The starting design is a 120-residue nanobody (VHH) modelled against a carrier domain-containing protein from Alphaproteobacteria. All structures and effects on binding described here are computed estimates that no experiment has tested.

Target sequence: MSDKASIVQFLIAALEKKRGPVPGADAVEQERYRYLDGGHVDSFALLHFIMEIEAEYGITLTAEDTQSDEFRWIGGLAGLIAGKLG

Starting nanobody: QVQLQESGGGLVQPGGSLRLSCAASGLTYNNYAMSWYRQAPGKERELVATTLHGLGSPQYADSVKGRFTISRDNAKNTVSLQMNSLKPEDTAVYYCNLSFFQRILFRDYWGQGTQVTVSS

Computed backbone of the complex, before any changes:
């Protein structure tokens, strides 16, 4: 469960529960989706999303992490998470 | 413990402006939402505005969109609510709220409130 591909699938599933289908024909295209730039994820949904990640992987997402560009798209966030898992 | 202190309330004429501030201390959480709620006499408490460190879009009640702006001062763990074009129906006690997850449990803290009165 700690490789990037499995993290991407977790993130897609979590985002789809909140706002509907992640665009892209396959995981490679879906990884590029910038889920924060469209303005569709409200503050409470995002807070819950962060909690889901922290609980699933036993990690902490800091202010530095959440303010990074990596945080704003699925592939970047998966990389951030994978990096914390070592 | 987290403590929230509101300031900036007062009496203002219709069409006037006020700026509320909420200072948070005792924070040990990395991710939290800060919100303003209000409660007019005889009414239920309602959400006015919320922000999560500037992540995602700020959320506003329909009745205040275009008139109120929530903002955060990074340096001081302070959230502010700029209230313009005030109307008598904005009269209420305004409360600062800080919300977060402690693991999977939703938790929040409330300030004591600050009175805003809009009257001619």
């Amino acid at each position: 469960m700690s490789d990037k591909a499995s993290i991407v699938q977790f993130l897609i599933a979590a985002l789809e529960k909140k706002r509907g289908p992640v665009p892209g024909a396959d995981a490679v295209e879906q990884e590029r989706y910038r889920y924060l730039d469209g303005g569709h994820v409200d503050s409470f949904a995002l807070l819950h999303f962060i909690m889901e990640i922290e609980a699933e992987y036993g990690i902490t997402l800091t202010a530095e992490d959440t303010q990074s560009d990596e945080f704003r798209w699925i592939g970047g966030l998966a990389g951030l998470i994978a990096g914390k898992l070592g | 413990q987290v403590q929230l202190q509101e300031s900036g309330g007062g009496l203002v004429q219709p069409g006037g402006s006020l700026r509320l501030s909420c200072a948070a201390s005792g924070l040990t959480y990395n991710n939290y939402a800060m919100s303003w709620y209000r409660q007019a006499p005889g009414k239920e408490r309602e959400l006015v505005a919320t922000t999560l460190h500037g992540l995602g879009s700020p959320q506003y009640a329909d009745s205040v969109k275009g008139r109120f702006t929530i903002s955060r001062d990074n340096a001081k763990n302070t959230v502010s609510l700029q209230m313009n074009s005030l109307k008598p129906e904005d009269t209420a006690v305004y409360y600062c709220n800080l919300s977060f997850f402690q693991r999977i449990l939703f938790r929040d803290y409330w300030g004591q409130g600050t009175q805003v009165t809009v009257s001619s």

Residues are numbered sequentially along each chain, not by an antibody scheme. The nanobody's three binding loops gather around a largely hydrophobic target helix. From CDR1, Ala33 rests against target Phe44, while Asn31 meets Ile50 and hydrogen-bonds to the backbone of Leu61 in a target loop. From CDR2, Thr50 contacts target Phe44, Leu52 covers Ser43, Leu46 and Leu47, Leu55 reaches Leu46 and Thr66, and Gln59 lies beside Asp42. From CDR3, Phe101 sits against target Leu47, His48 and Met51, with Ile104 also touching Met51.

Mutations always refer to the nanobody. Each trial is made on, and compared with, the template: the best design so far.

## Trial 1: position 101

Q: What does p.Phe101Leu do in CDR3?

A: Predicted binding is much weaker. Phe101 lies across target Leu47, His48 and Met51, whereas the leucine variant has no reliable placement. Leucine is also hydrophobic, so this patch may need the broad, flat face of a ring.

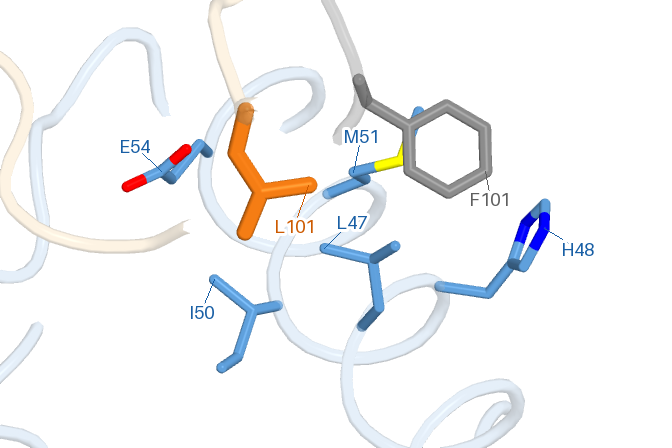
Close-up of p.Phe101Leu near target Leu47, His48 and Met51, with the old side chain gray, the new one orange and target residues blue. The close-ups each come from a single predicted structure, whose polar contacts are dashed; the description keeps to bonds found in a majority of the models.

## Trial 2: positions 50, 56 and 100

Q: How does p.Thr50Tyr/p.Gly56Trp/p.Phe100Tyr fare?

A: It is far inferior by the score. In the template, Thr50 contacts target Phe44, Gly56 grazes Leu36 and Phe100 grazes Leu47. The variant finds no convincing pose. Two new large rings in CDR2 could crowd the interface, but no single mutation can be blamed.

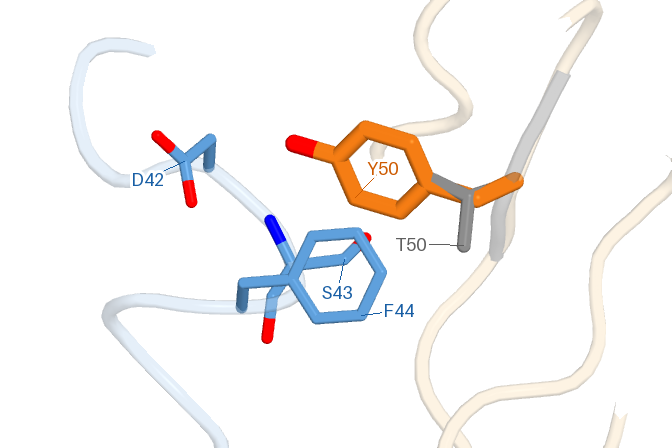
p.Thr50Tyr near target Asp42, Ser43 and Phe44, overlaid on the template's pose.

## Trial 3: position 101

Q: What follows from p.Phe101Tyr?

A: It is predicted to strengthen binding, and the variant becomes the template. Tyr101 keeps the contacts with target Leu47, His48 and Met51, consistent with a preference for a ring. The added hydroxyl shows no hydrogen bond of its own. Elsewhere, nanobody Gln59 gains one to the target's Ser43 backbone, so the benefit may come from a small change in seating.

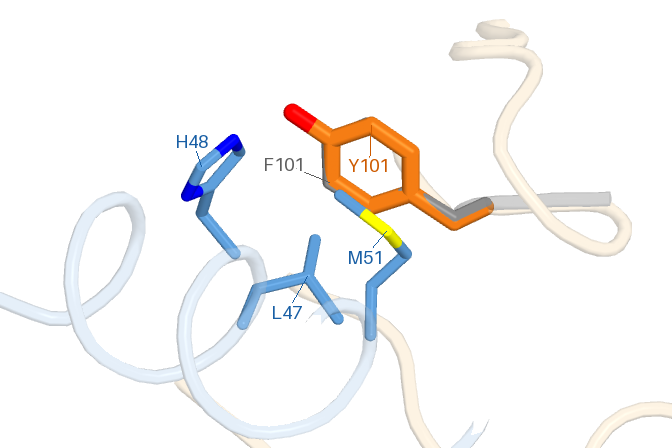
p.Phe101Tyr beside target Leu47, His48 and Met51.

## Trial 4: position 31

Q: How does p.Asn31Tyr in CDR1 compare?

A: The variant is less likely to bind, by the model. Tyr31 retains asparagine's contact with target Ile50 and its hydrogen bond to the Leu61 backbone. It also presses against Leu61 and Thr66 and bonds to the Thr62 backbone. These richer contacts do not explain the setback.

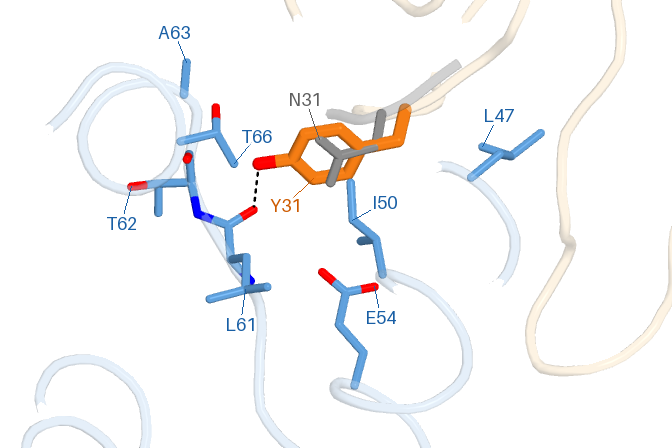
p.Asn31Tyr among target Ile50, Leu61, Thr62 and Thr66.

## Trial 5: positions 32, 55 and 99

Q: What is the effect of p.Tyr32Trp/p.Leu55Ala/p.Ser99Arg?

A: The combination is predicted to weaken binding greatly, and no dependable complex emerges. Alanine shortens the side chain that reaches target Leu46 and Thr66. Tyr32, which skims target Leu47, and Ser99, which skims Phe44 and Leu47, both grow. Lost packing and crowding are each plausible, and this trial cannot separate them.

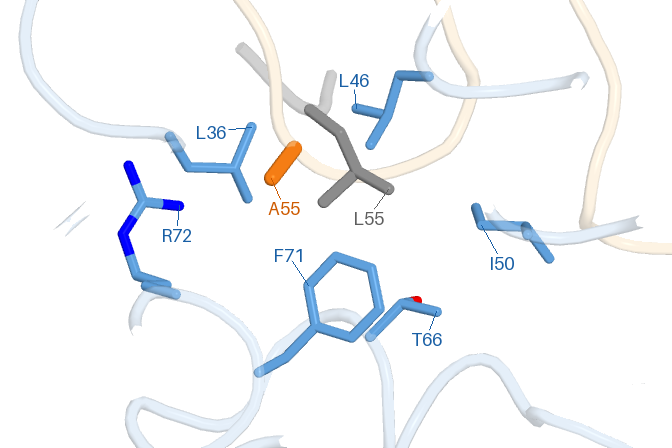
p.Leu55Ala near target Leu46 and Thr66, overlaid on the template's pose.

## Trial 6: position 52

Q: What happens with p.Leu52Phe in CDR2?

A: Predicted binding is weaker. Like leucine, Phe52 covers target Ser43, Leu46 and Leu47, and it adds Ile50 and a hydrogen bond from its own backbone to Ser43. Nanobody Asn31 also gains a bond to target Glu54. Nothing in these contacts accounts for the decline.

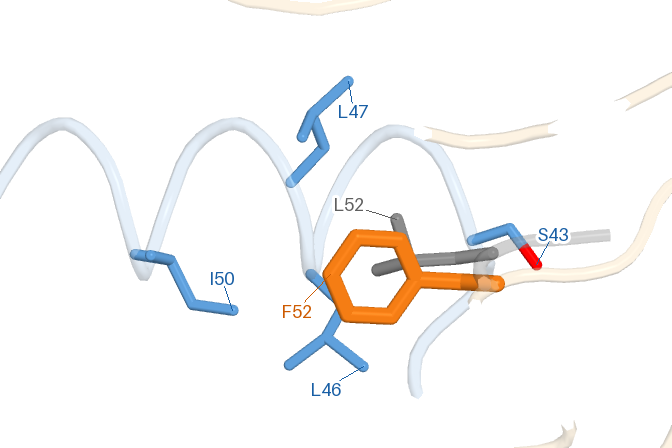
p.Leu52Phe against target Ser43, Leu46, Leu47 and Ile50.

## Trial 7: positions 33, 52 and 57

Q: Where does p.Ala33Val/p.Leu52Lys/p.Ser57Gln lead?

A: This design is much less likely to bind, by the model, and its placement is uncertain. In the template, Ala33 meets target Phe44 and Ser57 brushes Gly39 and Ser43. Lysine brings a charge to the spot where Leu52 covers target Leu46 and Leu47. Burying that charge could be costly, though the other mutations may contribute.

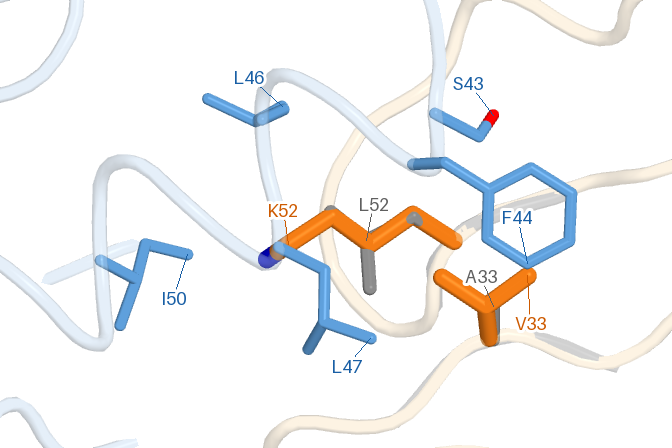
p.Leu52Lys and p.Ala33Val near target Phe44, Leu46 and Leu47, overlaid on the template's pose.

## Trial 8: position 57

Q: What does p.Ser57Leu do in CDR2?

A: Predicted binding is essentially unchanged, so the template stays. Ser57 only brushes target Gly39 and Ser43, while Leu57 hydrogen-bonds to Ser43 through its own backbone. Other bonds appear from nanobody Asn31 to target Glu54, from the Gly54 backbone to target Gln67, and from Gln59 to the target's Val41 backbone. They bring no net advantage.

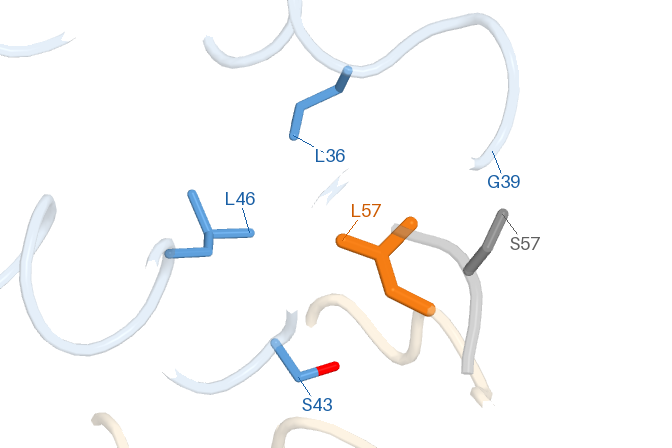
p.Ser57Leu near target Leu36, Gly39, Ser43 and Leu46.

## Trial 9: position 101

Q: How does p.Tyr101Val fare?

A: By the score, it is far inferior. The ring spanning target Leu47, His48 and Met51 is gone, and the model cannot settle on a pose. As with leucine, a branched aliphatic side chain seems a poor substitute on this stretch of helix.

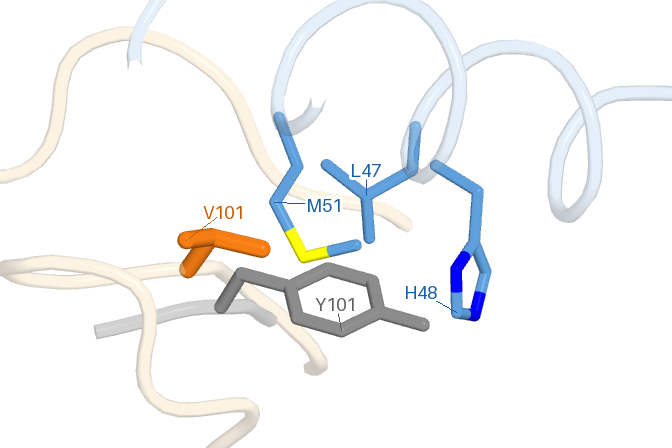
p.Tyr101Val near target Leu47, His48 and Met51.

## Trial 10: position 31

Q: What comes of p.Asn31Met?

A: It is predicted to weaken binding. Met31 touches target Ile50 and Thr66 but loses the hydrogen bond to the Leu61 backbone. Tyrosine keeps that bond and also falls short, so its loss is not a complete explanation. The site may prefer a compact polar residue to either larger one.

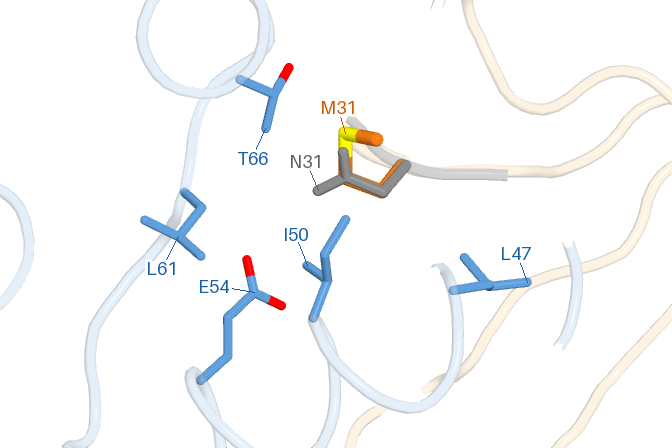
p.Asn31Met near target Ile50, Leu61 and Thr66.

## Trial 11: positions 33, 52 and 100

Q: How does p.Ala33Val/p.Leu52Phe/p.Phe100Ala compare?

A: It is superior by the score, and all three mutations join Tyr101 in the template. Val33 extends alanine's contact with target Phe44 to Ser43 and Leu47. Phe52 adds target Ile50 to the surface leucine covers, and Ala100 grazes Leu47 as phenylalanine does. Fuller hydrophobic packing along the helix may help. Since Phe52 alone is unfavorable in trial 6, its companions evidently matter, but their shares are unknown.

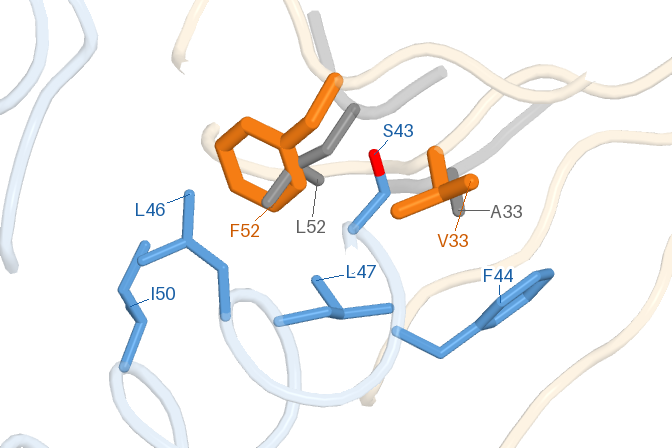
p.Leu52Phe and p.Ala33Val against target Ser43, Phe44, Leu46, Leu47 and Ile50.

## Trial 12: positions 52, 57 and 104

Q: What follows from p.Phe52Leu/p.Ser57Leu/p.Ile104Gly?

A: Predicted binding is far weaker, with no trustworthy pose. The variant gives up the ring that reaches target Ile50 and replaces a serine skimming Gly39, Val41 and Ser43. Glycine also removes the side chain against target Met51 and may loosen CDR3. That makes it a suspect, although it is not tested alone.

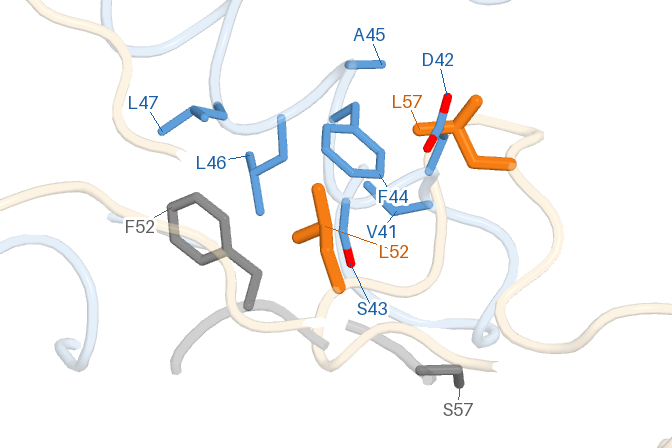
p.Phe52Leu and p.Ser57Leu near target Ser43, Leu46 and Leu47, overlaid on the template's pose.

## Trial 13: position 52

Q: What is the effect of p.Phe52Val?

A: The model rates this variant less likely to bind. Val52 still contacts target Ser43 and Leu46 but loses Leu47 and Ile50. Valine is probably too short to cover this hydrophobic face, which both leucine and phenylalanine span as far as Leu47.

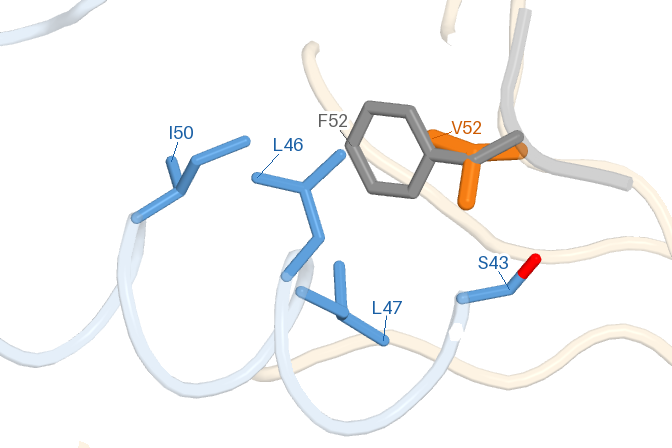
p.Phe52Val near target Ser43, Leu46, Leu47 and Ile50.

## Trial 14: positions 31, 100 and 101

Q: What happens with p.Asn31Asp/p.Ala100Phe/p.Tyr101Phe?

A: The result is far inferior by the score, and the complex is not reliably placed. Aspartate adds a charge beside target Ile50 and lacks the amide that can donate a hydrogen bond to the Leu61 backbone. The other mutations restore the starting phenylalanines near target Leu47, undoing changes from two favorable trials. Any of the three could contribute.

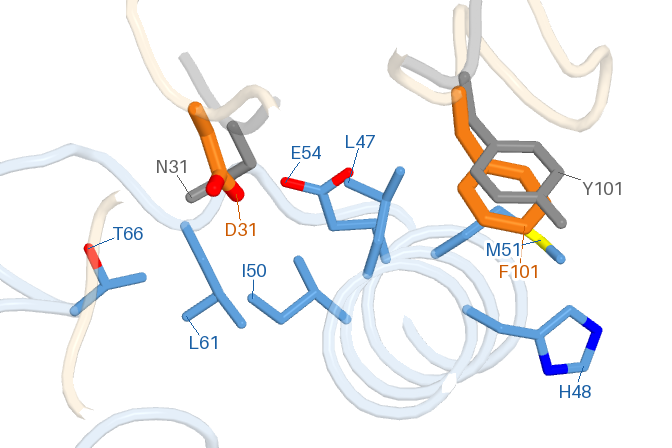
p.Tyr101Phe and p.Asn31Asp near target Leu47, His48, Ile50, Met51 and Leu61, overlaid on the template's pose.

## Trial 15: position 55

Q: What does p.Leu55Glu do in CDR2?

A: It is predicted to weaken binding sharply. Leu55 nestles against target Leu46 and Thr66, while the glutamate variant has no credible pose. A carboxylate would probably pay heavily for shedding water in this partly nonpolar spot.

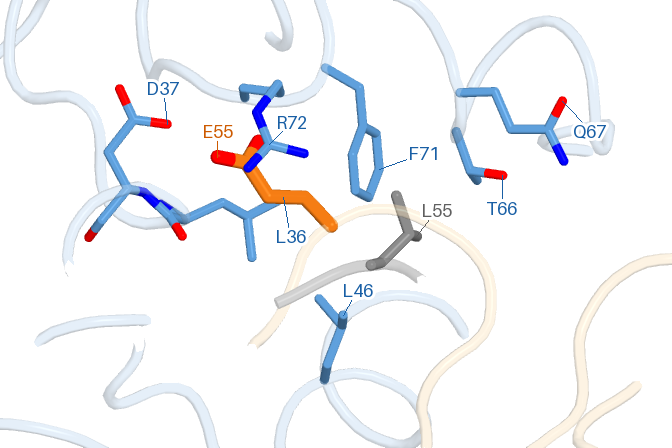
p.Leu55Glu near target Leu46, Thr66 and Phe71, overlaid on the template's pose.

## Trial 16: position 99

Q: How does p.Ser99Arg in CDR3 fare by itself?

A: Binding is much less likely, by the model, which finds no firm placement. Ser99 only skims target Phe44 and Leu47, but there may be little room there for a long, charged side chain. This mutation could also be enough to explain trial 5.

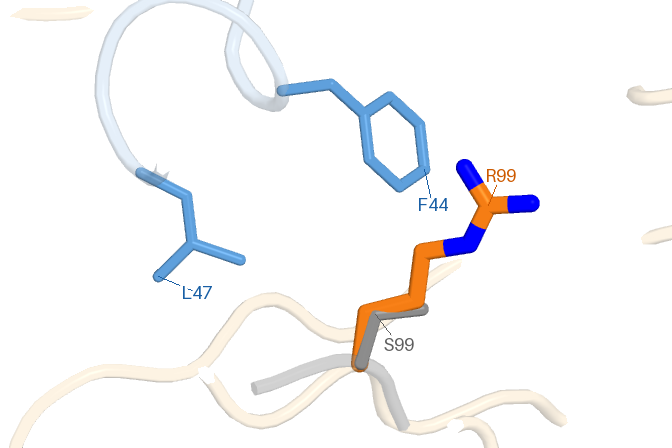
p.Ser99Arg near target Phe44 and Leu47, overlaid on the template's pose.

## Trial 17: position 101

Q: What does p.Tyr101Val do on the present template?

A: Predicted binding is again much weaker, though this time a pose forms. Val101 keeps target Leu47 and Met51 but loses His48. Nanobody Phe106 picks up target Leu47 and His48, Asn31 bonds to target Thr66, and Leu55 loses target Leu46. The rearrangement apparently cannot replace a ring at position 101.

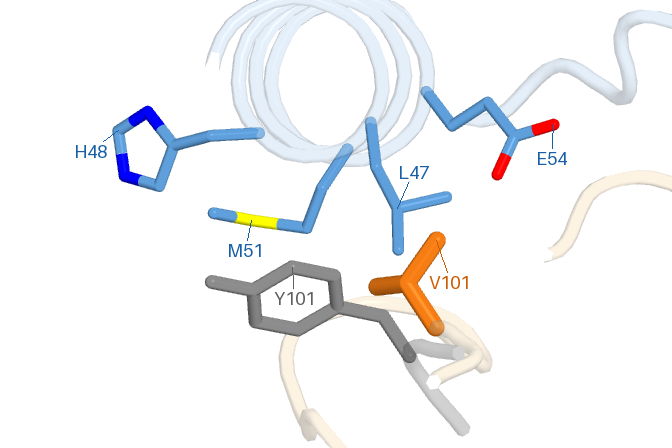
p.Tyr101Val near target Leu47, His48 and Met51.

## Trial 18: position 57

Q: What does p.Ser57Leu do on the present template?

A: The variant is superior by the score and becomes the template. Ser57 skims target Gly39, Val41 and Ser43, and Leu57 lightly touches Ser43 and Leu46. Nanobody Leu55 loses its contact with target Leu46, and Gln59 its contact with Asp42. These changes do not explain the gain. The same mutation is neutral in trial 8, so its value seems to depend on the surrounding residues.

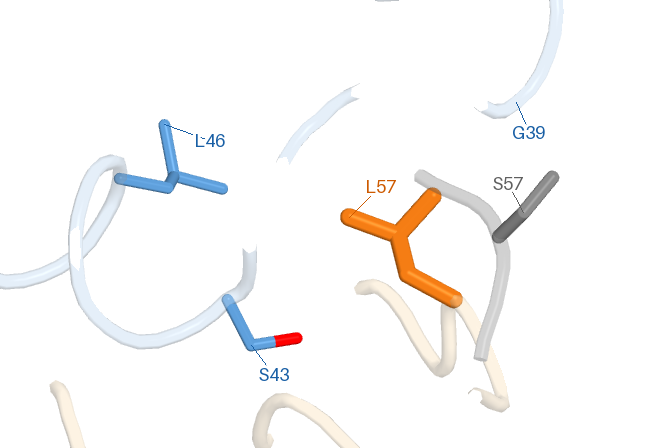
p.Ser57Leu near target Gly39, Ser43 and Leu46.

## The final design

The best design overall carries p.Ala33Val/p.Leu52Phe/p.Ser57Leu/p.Phe100Ala/p.Phe101Tyr. Its predicted binding is far stronger than that of the starting design, and its interface is modelled with confidence.

Final nanobody: QVQLQESGGGLVQPGGSLRLSCAASGLTYNNYVMSWYRQAPGKERELVATTFHGLGLPQYADSVKGRFTISRDNAKNTVSLQMNSLKPEDTAVYYCNLSAYQRILFRDYWGQGTQVTVSS

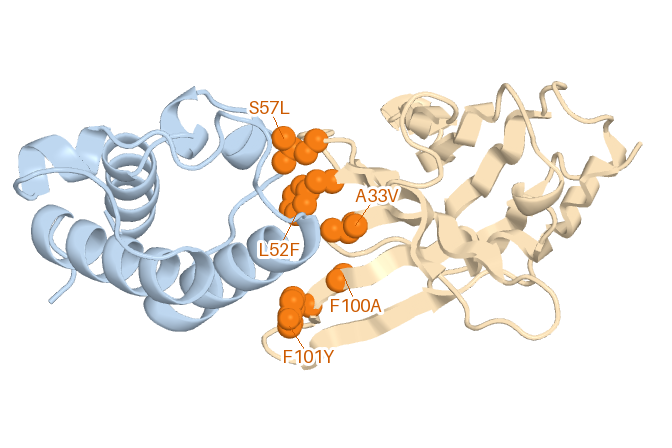
The whole final complex, with the target pale blue, the nanobody pale orange and side chains that differ from the start shown as orange spheres.

## What this target wants

The predictions favor hydrophobic coverage of the target helix from Ser43 to Met51. The clearest preference is for an aromatic ring at nanobody position 101, ideally tyrosine, across target Leu47, His48 and Met51, with Ile104 alongside. Position 52 favors a sizeable hydrophobic side chain, with phenylalanine succeeding in the company of Val33 and Ala100. Val33, Thr50 and Ser99, all compact, surround target Phe44.

At the rim, the model favors nanobody Asn31 against target Ile50 and the Leu61 backbone, Leu55 against Thr66, and, on the later template, leucine at position 57. Nanobody Asn30 touches target Thr62, the Gly54 backbone hydrogen-bonds to Gln67, and Gln59 bonds to the backbones of Val41 and Ser43, though these three positions are never varied.

The predictions disfavor leucine or valine at nanobody position 101, valine at 52, larger residues at 31, glutamate at 55 and arginine at 99. Every variant that introduces a charge fares much worse, though some carry other mutations too. Extra contacts alone do not ensure stronger predicted binding, and a mutation that disappoints on one template can deserve another test on the next.